# Side-chain swaps in a minibinder against RuvA

The starting design was a helical minibinder of 80 residues, modelled with its first three helices against the bacterial Holliday junction branch migration subunit RuvA.

Target sequence: MIAALTGRVFSIQADRAVIDVAGVGYEVFLATDSVARLPEVGEEILLHIHTNVREDAITLYGFLEPEAKELFLILKTVSGIGPKLALAMLSGLHVADLCRAITEGDIKTLTTLQGVGRKTAERVCVDLKEKVGHLVQGE

Starting design: DEEKKLYKEFYKFAEKYIKNHKELKKEIAKRAKKNDRVLKRLVLVISYEFLKKYGMEKKLDKFFKLFGEIMKKYLKKLLR

Computed backbone of the complex, before any changes:
């Protein structure tokens, strides 16, 4: 199980990057705002990783901050939310704002996220209302 | 016409994306003063999300080649 990668950015696409770790290229799927924040090709990076294993595929999901990885995993616990949808939710809204919307029951904001309908937004709020408050950063 | 409507929809989408990622806005605005590549990357990711909204993500390369420079200019202004 891969939990983190430290290496150099080998290539960047809109939804993923390849991280070179001692000559091994790891394909890592990222939220799009994380892709935008990556250093340049050839520069060093540390990514927090979730290894997703299916019958015929191993997929790596990467995060620049541990809080984003934690929220991704928490989102996946909700029925109907797989890794693709969880990543899409994190691509649509910053971690703190997403957690705030969940704790406040803000269905309107949640349904603006791609792939999140009213039923899913309601389920997220019910299931996670008290599980994501520690990820909200106050100002 | 339909092309002008697409541009307007993209601009609205891009504004919302930037608003929803305030820390990204600050970081990219700073880096973009020195490195045009970071702004092109931002255009790429926003274009991807926009096209995905309409089930058109396979057209990303064509969309980016045709409109990438125009969108870059718009985003540069929006980040100020």
């Amino acid at each position: 199980m891969i939990a983190a990668l430290t290496g150099r950015v080998f290539s960047i696409q809109a939804d993923r990057a390849v991280i070179d770790v001692a000559g091994v290229g790891y394909e890592v799927f990222l939220a799009t705002d994380s892709v935008a924040r990556l250093p340049e090709v050839g520069e060093e990076i540390l990514l927090h990783i979730h290894t997703n294993v299916r019958e015929d595929a191993i997929t790596l999901y990467g995060f620049l901050e541990p809080e984003a990885k934690e929220l991704f995993l928490i989102l996946k616990t909700v029925s109907g939310i797989g890794p693709k949808l969880a990543l899409a939710m994190l691509s649509g809204l910053h971690v703190a704002d997403l957690c705030r919307a969940i704790t406040e029951g803000d269905i309107k904001t949640l349904t603006t996220l791609q792939g999140v309908g009213r039923k899913t937004a309601e389920r997220v709020c019910v299931d996670l209302k008290e599980k994501v408050g520690h990820l909200v950063q106050g100002e | 016409d339909e092309e002008k409507k697409l541009y307007k929809e993209f601009y609205k989408f891009a504004e919302k994306y930037i608003k929803n990622h305030k820390e990204l806005k600050k970081e990219i605005a700073k880096r973009a003063k020195k490195n045009d590549r970071v702004l092109k990357r931002l255009v790429l990711v926003i274009s991807y999300e926009f096209l995905k909204k309409y089930g058109m993500e396979k057209k990303l390369d064509k969309f980016f080649k045709l409109f990438g420079e125009i969108m870059k200019k718009y985003l540069k202004k929006l980040l100020r």

From helix 1 and the following loop, the binder's Tyr17, Asn20 and His21 reached target Thr32, Asp33 and the stretch from Ser91 to His94. Helix 2 lay along target Ala36 and Arg37, while helix 3 ran from target Glu40, past Ala14 and Thr32, to Gln114.

All structures and binding changes described here were predicted by computation, and none was observed in an experiment. Each step applied a few swaps to the best design so far, termed the incumbent.

## Step 1: F13S, L24F and R41E

In the binder, Phe13 grazed target Gln114, and Leu24 rested on target Asp33, Ala36 and Arg37. Arg41 lay against target Ile12 and Ala36, hydrogen-bonded to the backbone of Val35, Leu38 and Pro39, and formed a salt bridge with Glu40.

The swaps were predicted to weaken binding greatly, and no reliable pose emerged. R41E was a likely contributor, since glutamate cannot donate hydrogen bonds to backbone carbonyls and would repel Glu40.

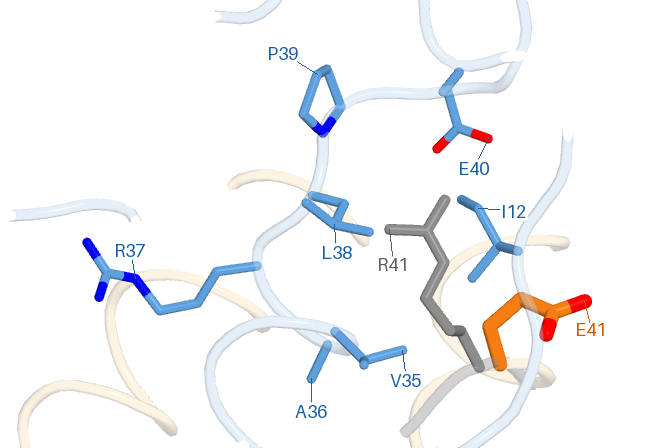
R41E superimposed on the earlier pose, with the old side chain gray, the new one orange, and target residues Ile12 and Val35 through Glu40 blue. Only one of the repeated predictions is pictured each time, with dashes for its possible hydrogen bonds; the discussion ignores those that don't recur across predictions.

## Step 2: E27M and V45I

Binder Glu27 formed a salt bridge with target Arg37, and Val45 sat against target Thr32 and Val35. Replacing both was expected to reduce affinity sharply.

Met27 still touched the arginine but offered no countercharge. Ile45 added a contact with target Ala36, while binder Leu44 lost its hold on target Ala14. Either the missing ion pair or crowding beneath helix 3 could have been responsible.

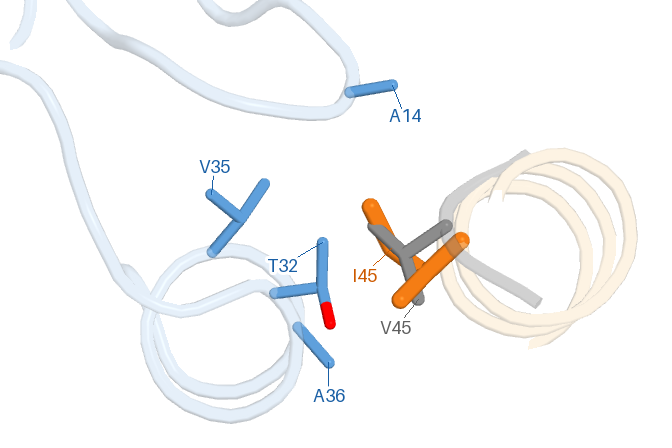
V45I beside target Ala14, Thr32, Val35 and Ala36.

## Step 3: R31L, L44N and V45L

The binder's Arg31 hydrogen-bonded to the backbone of target Arg37 and Leu38 and paired with Glu40. Leu44 and Val45 covered target Ala14, Thr32 and Val35.

This combination was computed to be highly unfavorable, and the binder could not be placed with confidence. Leucine cannot reproduce arginine's side-chain hydrogen bonds, and asparagine probably suited the nonpolar alanine poorly.

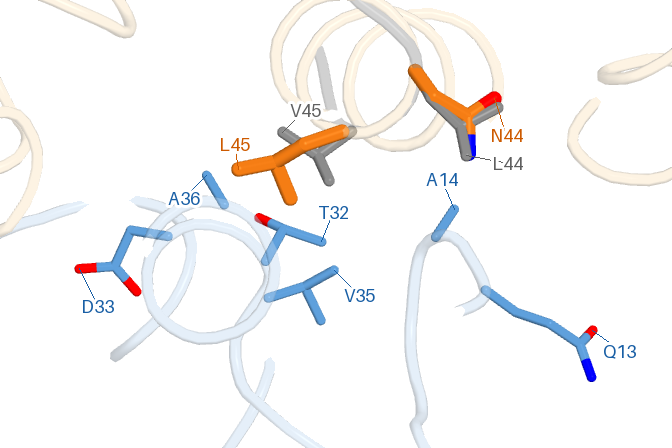
V45L and L44N overlaid on the earlier pose, near target Ala14, Thr32 and Val35.

## Step 4: F13L, V38T and L42I

These binder positions made only glancing contacts: Phe13 with target Gln114, Val38 with target Ala36 and Glu40, and Leu42 with that same alanine. The variant was predicted to bind worse.

Leu13 had no lasting contact, and Thr38 and Ile42 remained marginal. Binder Glu27 and Arg31 lost their salt bridges, and Leu24 left target Asp33, suggesting an indirect disturbance of helix 2.

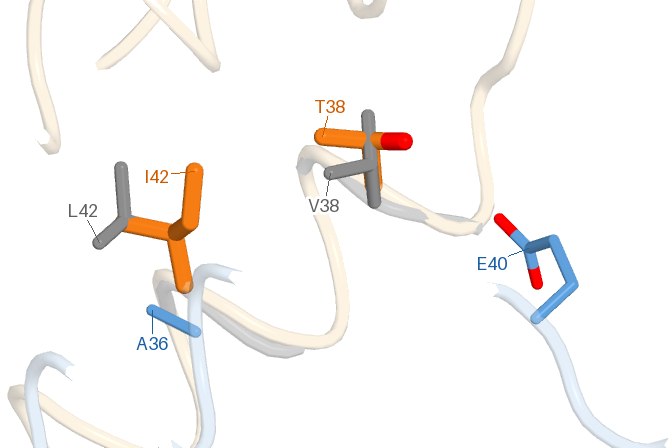
V38T and L42I with target Ala36 and Glu40.

## Step 5: Y48F and M71F

Binder Tyr48 lay across target Ala14, Asp15 and Thr32 and hydrogen-bonded to Asp15. Met71, in helix 4, had no stable target contact. The pair of swaps was predicted to strengthen binding, and the variant became the incumbent.

Phe48 covered the same three residues without the hydrogen bond, implying that the ring mattered more than its hydroxyl. A surface hydrogen bond often gains little because it replaces bonds to water. Phe71 stayed off the target but might have improved internal packing, so neither swap could be credited alone.

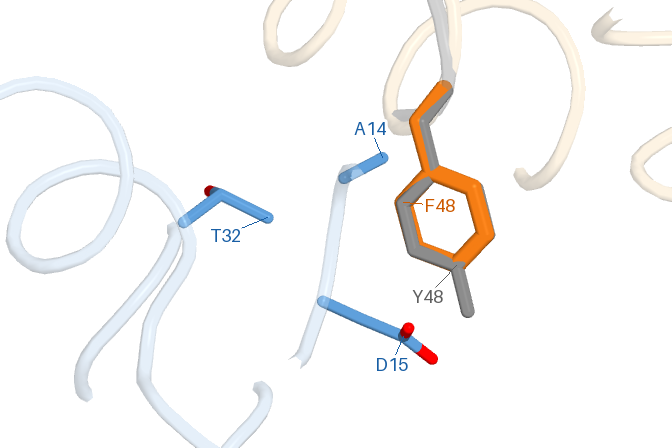
Y48F against target Ala14, Asp15 and Thr32.

## Step 6: K5E and L75V

Neither Lys5 nor Leu75 of the binder touched RuvA consistently. Predicted binding was essentially unchanged, and the incumbent was retained.

The new residues also stayed off the interface. Binder Lys52 settled against target Gln114 as Glu49 lost its backbone hydrogen bond there, changes that may have offset each other.

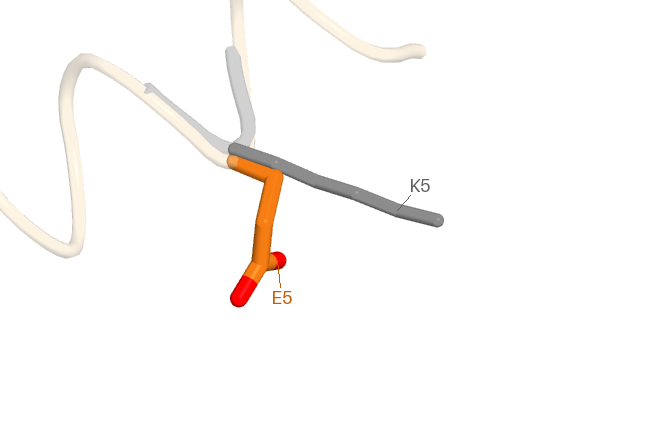
K5E, with no target residue near enough to draw.

## Step 7: K16Y, H21S and K53Y

Binder His21 nestled among target Asp33, Gly92 and Leu93 and hydrogen-bonded to the Ser91 backbone. Lys16 and Lys53 brushed target Thr112 and Gln114, respectively.

Together the swaps were predicted to diminish binding severely, leaving no dependable model of the complex. Serine was probably too short to fill the histidine's site, though the two tyrosines may have contributed.

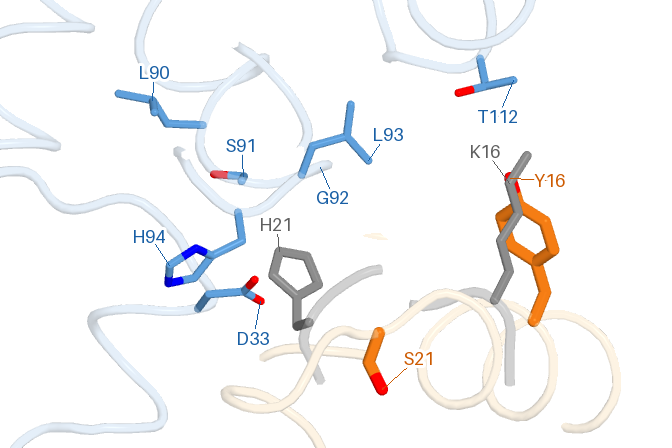
H21S and K16Y near target Asp33, Leu90 through His94, and Thr112.

## Step 8: F13H and R37I

The binder's own Arg37 formed a salt bridge with target Glu40, while Phe13 skimmed target Gln114. These swaps were expected to reduce affinity.

His13 made no persistent contact, and Ile37 leaned on Glu40. A hydrocarbon beside a carboxylate was plausibly a poor exchange for an ion pair.

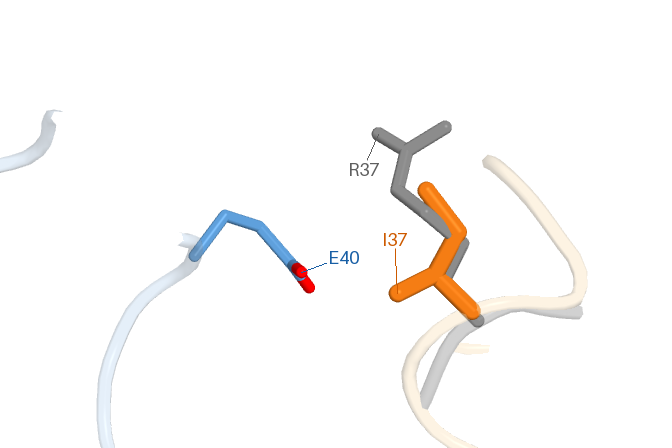
R37I next to target Glu40.

## Step 9: D1M, Y11K and E23D

Binder Asp1, Tyr11 and Glu23 all lacked regular contact with the target. Their replacement was computed to be unfavorable.

Only Asp23 reached RuvA, just touching its His94. The contacts did not explain the result.

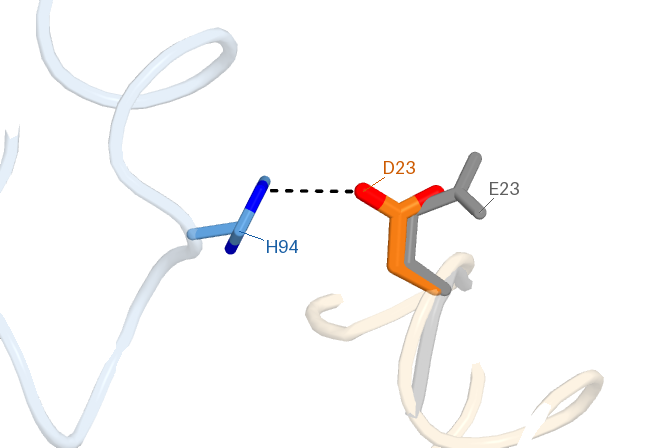
E23D near target His94.

## Step 10: K52A, E69P and I70E

Binder Lys52 lightly touched target Ala88 and Gln114, whereas Glu69 and Ile70 sat outside the interface in helix 4. The three swaps were predicted to weaken binding.

Ala52 gained a backbone hydrogen bond with Gln114, and binder Glu49 lost its own. Damage to the fold was a reasonable explanation, because proline interrupts helices and I70E put a charge in place of a hydrophobic side chain.

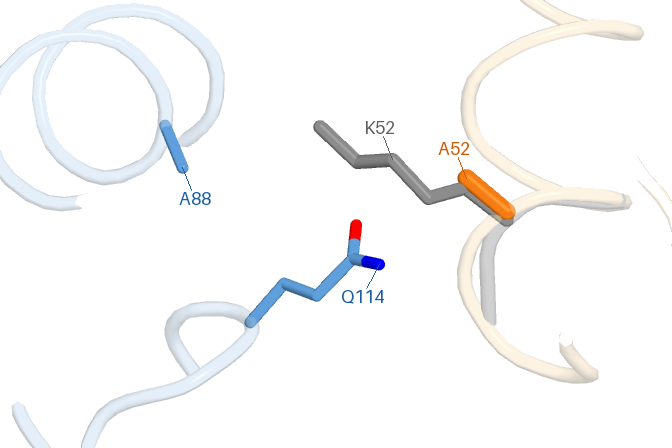
K52A with target Ala88 and Gln114.

## Step 11: N20M, R41M and E49N

All three binder residues made hydrogen bonds: Asn20 to the backbone of target Gly92, Arg41 to that of target Leu38 and Pro39, and Glu49 to target Thr32 and Gln114. Arg41 also paired with target Glu40.

The variant was predicted to bind far worse, and its pose was uncertain. Methionine offers a flexible chain without a polar tip, so two separate attachment points probably suffered at once.

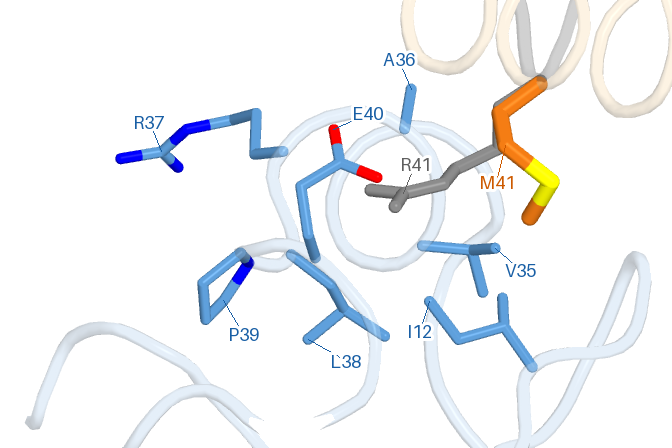
R41M mapped onto the earlier pose, beside target Ile12 and Val35 through Glu40.

## Step 12: R31V and K53R

Binder Arg31 engaged target Glu40 and the backbone of Arg37 and Leu38, while Lys53 only grazed target Gln114. Affinity was expected to fall steeply with these swaps.

Neither new residue held a target contact, and valine's inability to bond to the backbone was a likely cause. In addition, binder Lys22 approached the like-charged target Arg100, and binder Glu49 lost its bond to Gln114.

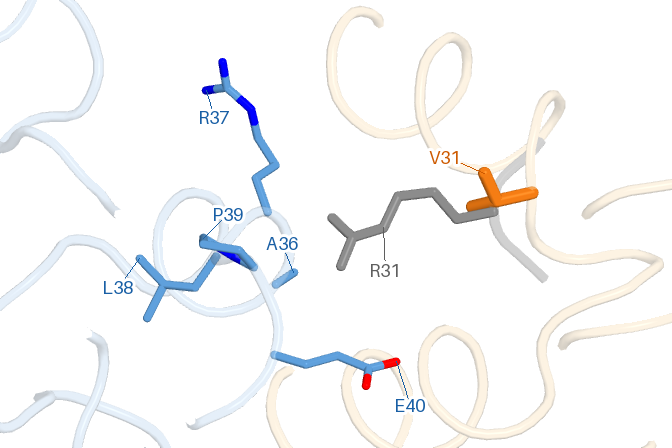
R31V facing target Ala36 through Glu40.

## Step 13: Y17K, H21L and K52Q

Binder Tyr17 hydrogen-bonded to target Thr32 and the Asp33 backbone, near His21 and its bond to target Ser91. Lys52 sat loosely by target Ala88 and Gln114.

The set was computed to be strongly unfavorable and gave no trustworthy pose. Removing two neighboring rings, each able to pack and hydrogen-bond, probably undermined this end of the interface.

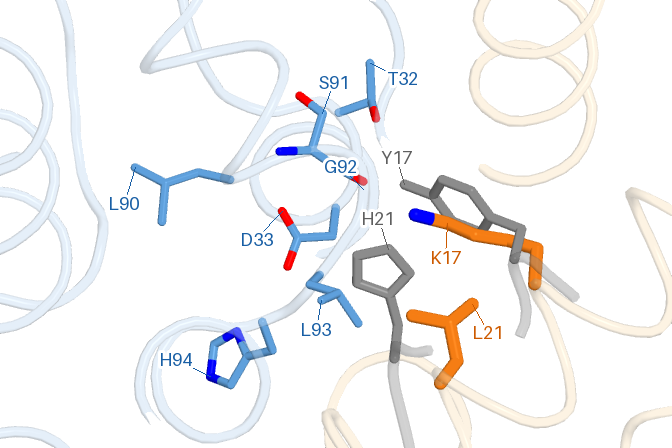
H21L and Y17K placed on the earlier pose, with target Thr32, Asp33 and Leu90 through His94.

## Step 14: H21F and E49Q

Binder His21 spanned target Asp33 and the Ser91 backbone, and Glu49 bonded to target Thr32 and Gln114. Exchanging them was predicted to diminish binding greatly.

No convincing placement was found. Phenylalanine is larger than histidine and lacks its ring nitrogens, hinting that an aromatic ring alone was insufficient, although the charge lost at binder position 49 could also have mattered.

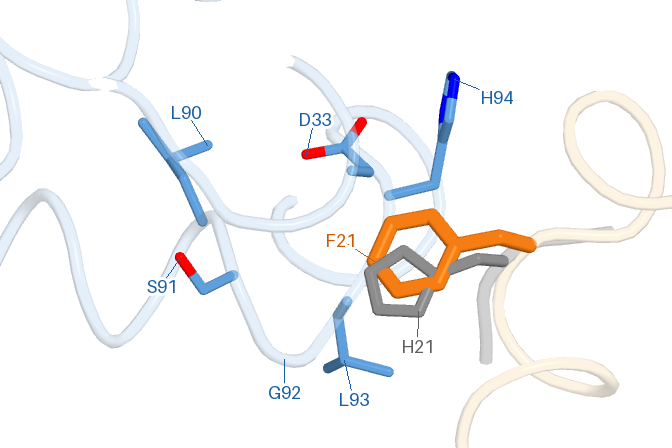
H21F among target Asp33 and Leu90 through His94.

## Step 15: I28V, R41M and K53Q

Binder Ile28 and Lys53 had faint contacts with target Ala36 and Gln114, respectively, while Arg41 held the target loop from Leu38 to Glu40. The swaps were expected to reduce affinity drastically.

The pose was again unresolved. Because the accompanying changes were mild, this step reinforced, without proving, the inference that binder position 41 needed arginine's charged, hydrogen-bonding tip.

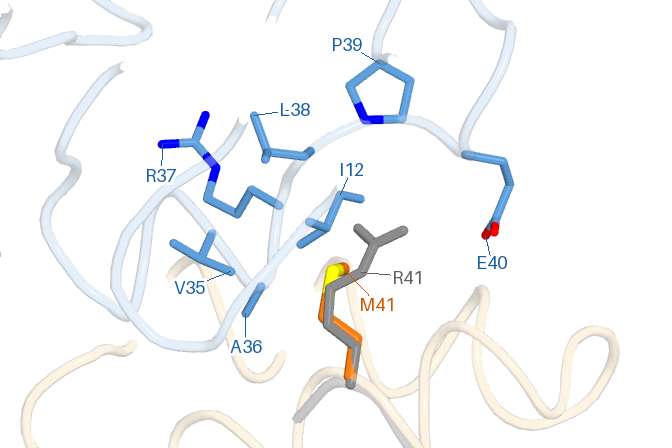
R41M set onto the earlier pose, near target Ile12 and Val35 through Glu40.

## Step 16: V38A, L66K and L75V

Binder Val38 just reached target Ala36, and Leu66 and Leu75 in helix 4 had no sustained target contact. This combination was predicted to boost binding and became the incumbent, with Y48F and M71F retained.

None of the new residues engaged RuvA steadily, so the contacts left the gain unexplained. Binder Arg31 even lost its salt bridge with target Glu40 while keeping its bonds to the backbone, which suggested that this particular ion pair was dispensable.

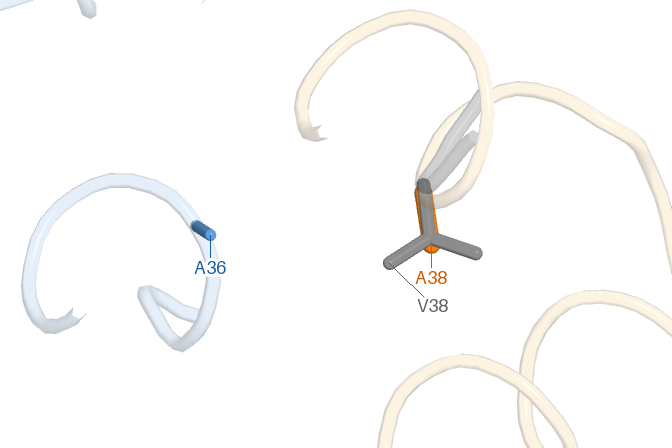
V38A beside target Ala36.

## Step 17: K16R and I28W

The binder's Lys16 and Ile28 made slight contact with target Thr112 and Ala36, respectively. With both enlarged, the design was predicted to bind much worse.

Arg16 remained peripheral, but Trp28 spread over target Asp33, Ala36 and Arg37. Binder Leu24 lost Ala36 and, like His21, met target His94, while binder Lys22 neared the positive target Arg100. The indole may have wedged helix 2 out of position, adding contacts at the expense of fit.

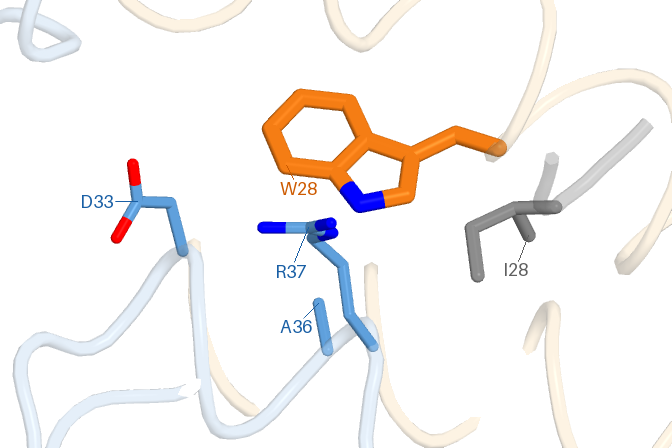
I28W with target Asp33, Ala36 and Arg37.

## Step 18: L24D, R31Y and K52R

Binder Leu24 covered target Asp33, Ala36 and Arg37, Arg31 bonded to the nearby target backbone, and Lys52 brushed target Ala88 and Gln114. The swaps were predicted to weaken binding severely.

No reliable complex was obtained. Asp24 would have placed a negative charge near target Asp33, and tyrosine was unlikely to replace arginine's several hydrogen-bond donors.

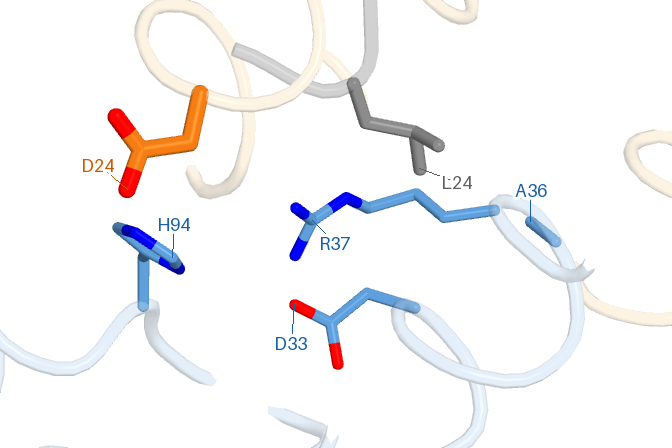
L24D overlaid on the earlier pose, with target Asp33, Ala36, Arg37 and His94.

## Step 19: E27Q, L44V and K53A

Binder Glu27 paired with target Arg37, Leu44 rested on target Ala14, and Lys53 skimmed target Gln114. The outcome was computed to be very unfavorable.

Gln27 kept contact without the salt bridge, Val44 scarcely reached Ala14, and Ala53 stayed marginal. Binder Val45 traded target Ala14 for Ala36, and Asn20 lost its backbone bond with target His94. As in step 2, both the ion pair and the packing on Ala14 suffered, so their likely costs could not be separated.

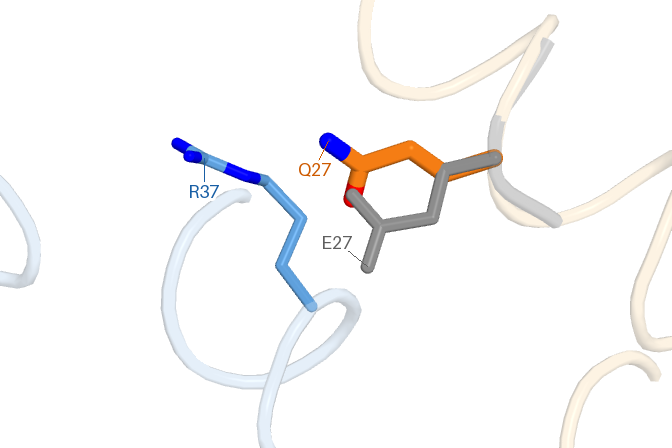
E27Q beside target Arg37.

## The resulting design

The best design was that of step 16, carrying V38A, Y48F, L66K, M71F and L75V. It was predicted to bind better than the start, and its interface was modelled with confidence.

Final sequence: DEEKKLYKEFYKFAEKYIKNHKELKKEIAKRAKKNDRALKRLVLVISFEFLKKYGMEKKLDKFFKKFGEIFKKYVKKLLR

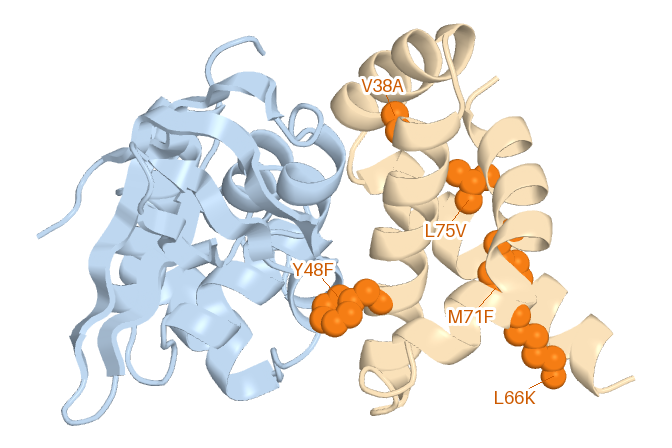
The final complex, with the target pale blue, the binder pale orange, and side chains that differ from the start as orange spheres.

## What RuvA asked of a binder

The predictions favored hydrogen-bond donors directed at the target's exposed backbone: binder Arg31 and Arg41 at the target stretch from Val35 to Pro39, and binder His21 at target Ser91, supported by Tyr17, Asn20 and Glu49 of the binder. Every variant that replaced Arg31, Arg41 or His21 was predicted to bind far worse, although each carried other swaps too. Complementary charges were also preferred, with binder Glu27 facing target Arg37, and binder Arg37 and Arg41 facing target Glu40.

Around these polar contacts, the favored binder used moderate aliphatic side chains, Leu24, Leu44 and Val45, over target Ala14, Val35 and Ala36. Its ring at position 48 needed no hydroxyl. The predictions argued against extra bulk at binder positions 28 and 45, a shorter side chain at 44, acidic residues at 24 or 41, and proline within helix 4. Both predicted gains came from variants that kept the donors to the target backbone and the central nonpolar packing in place.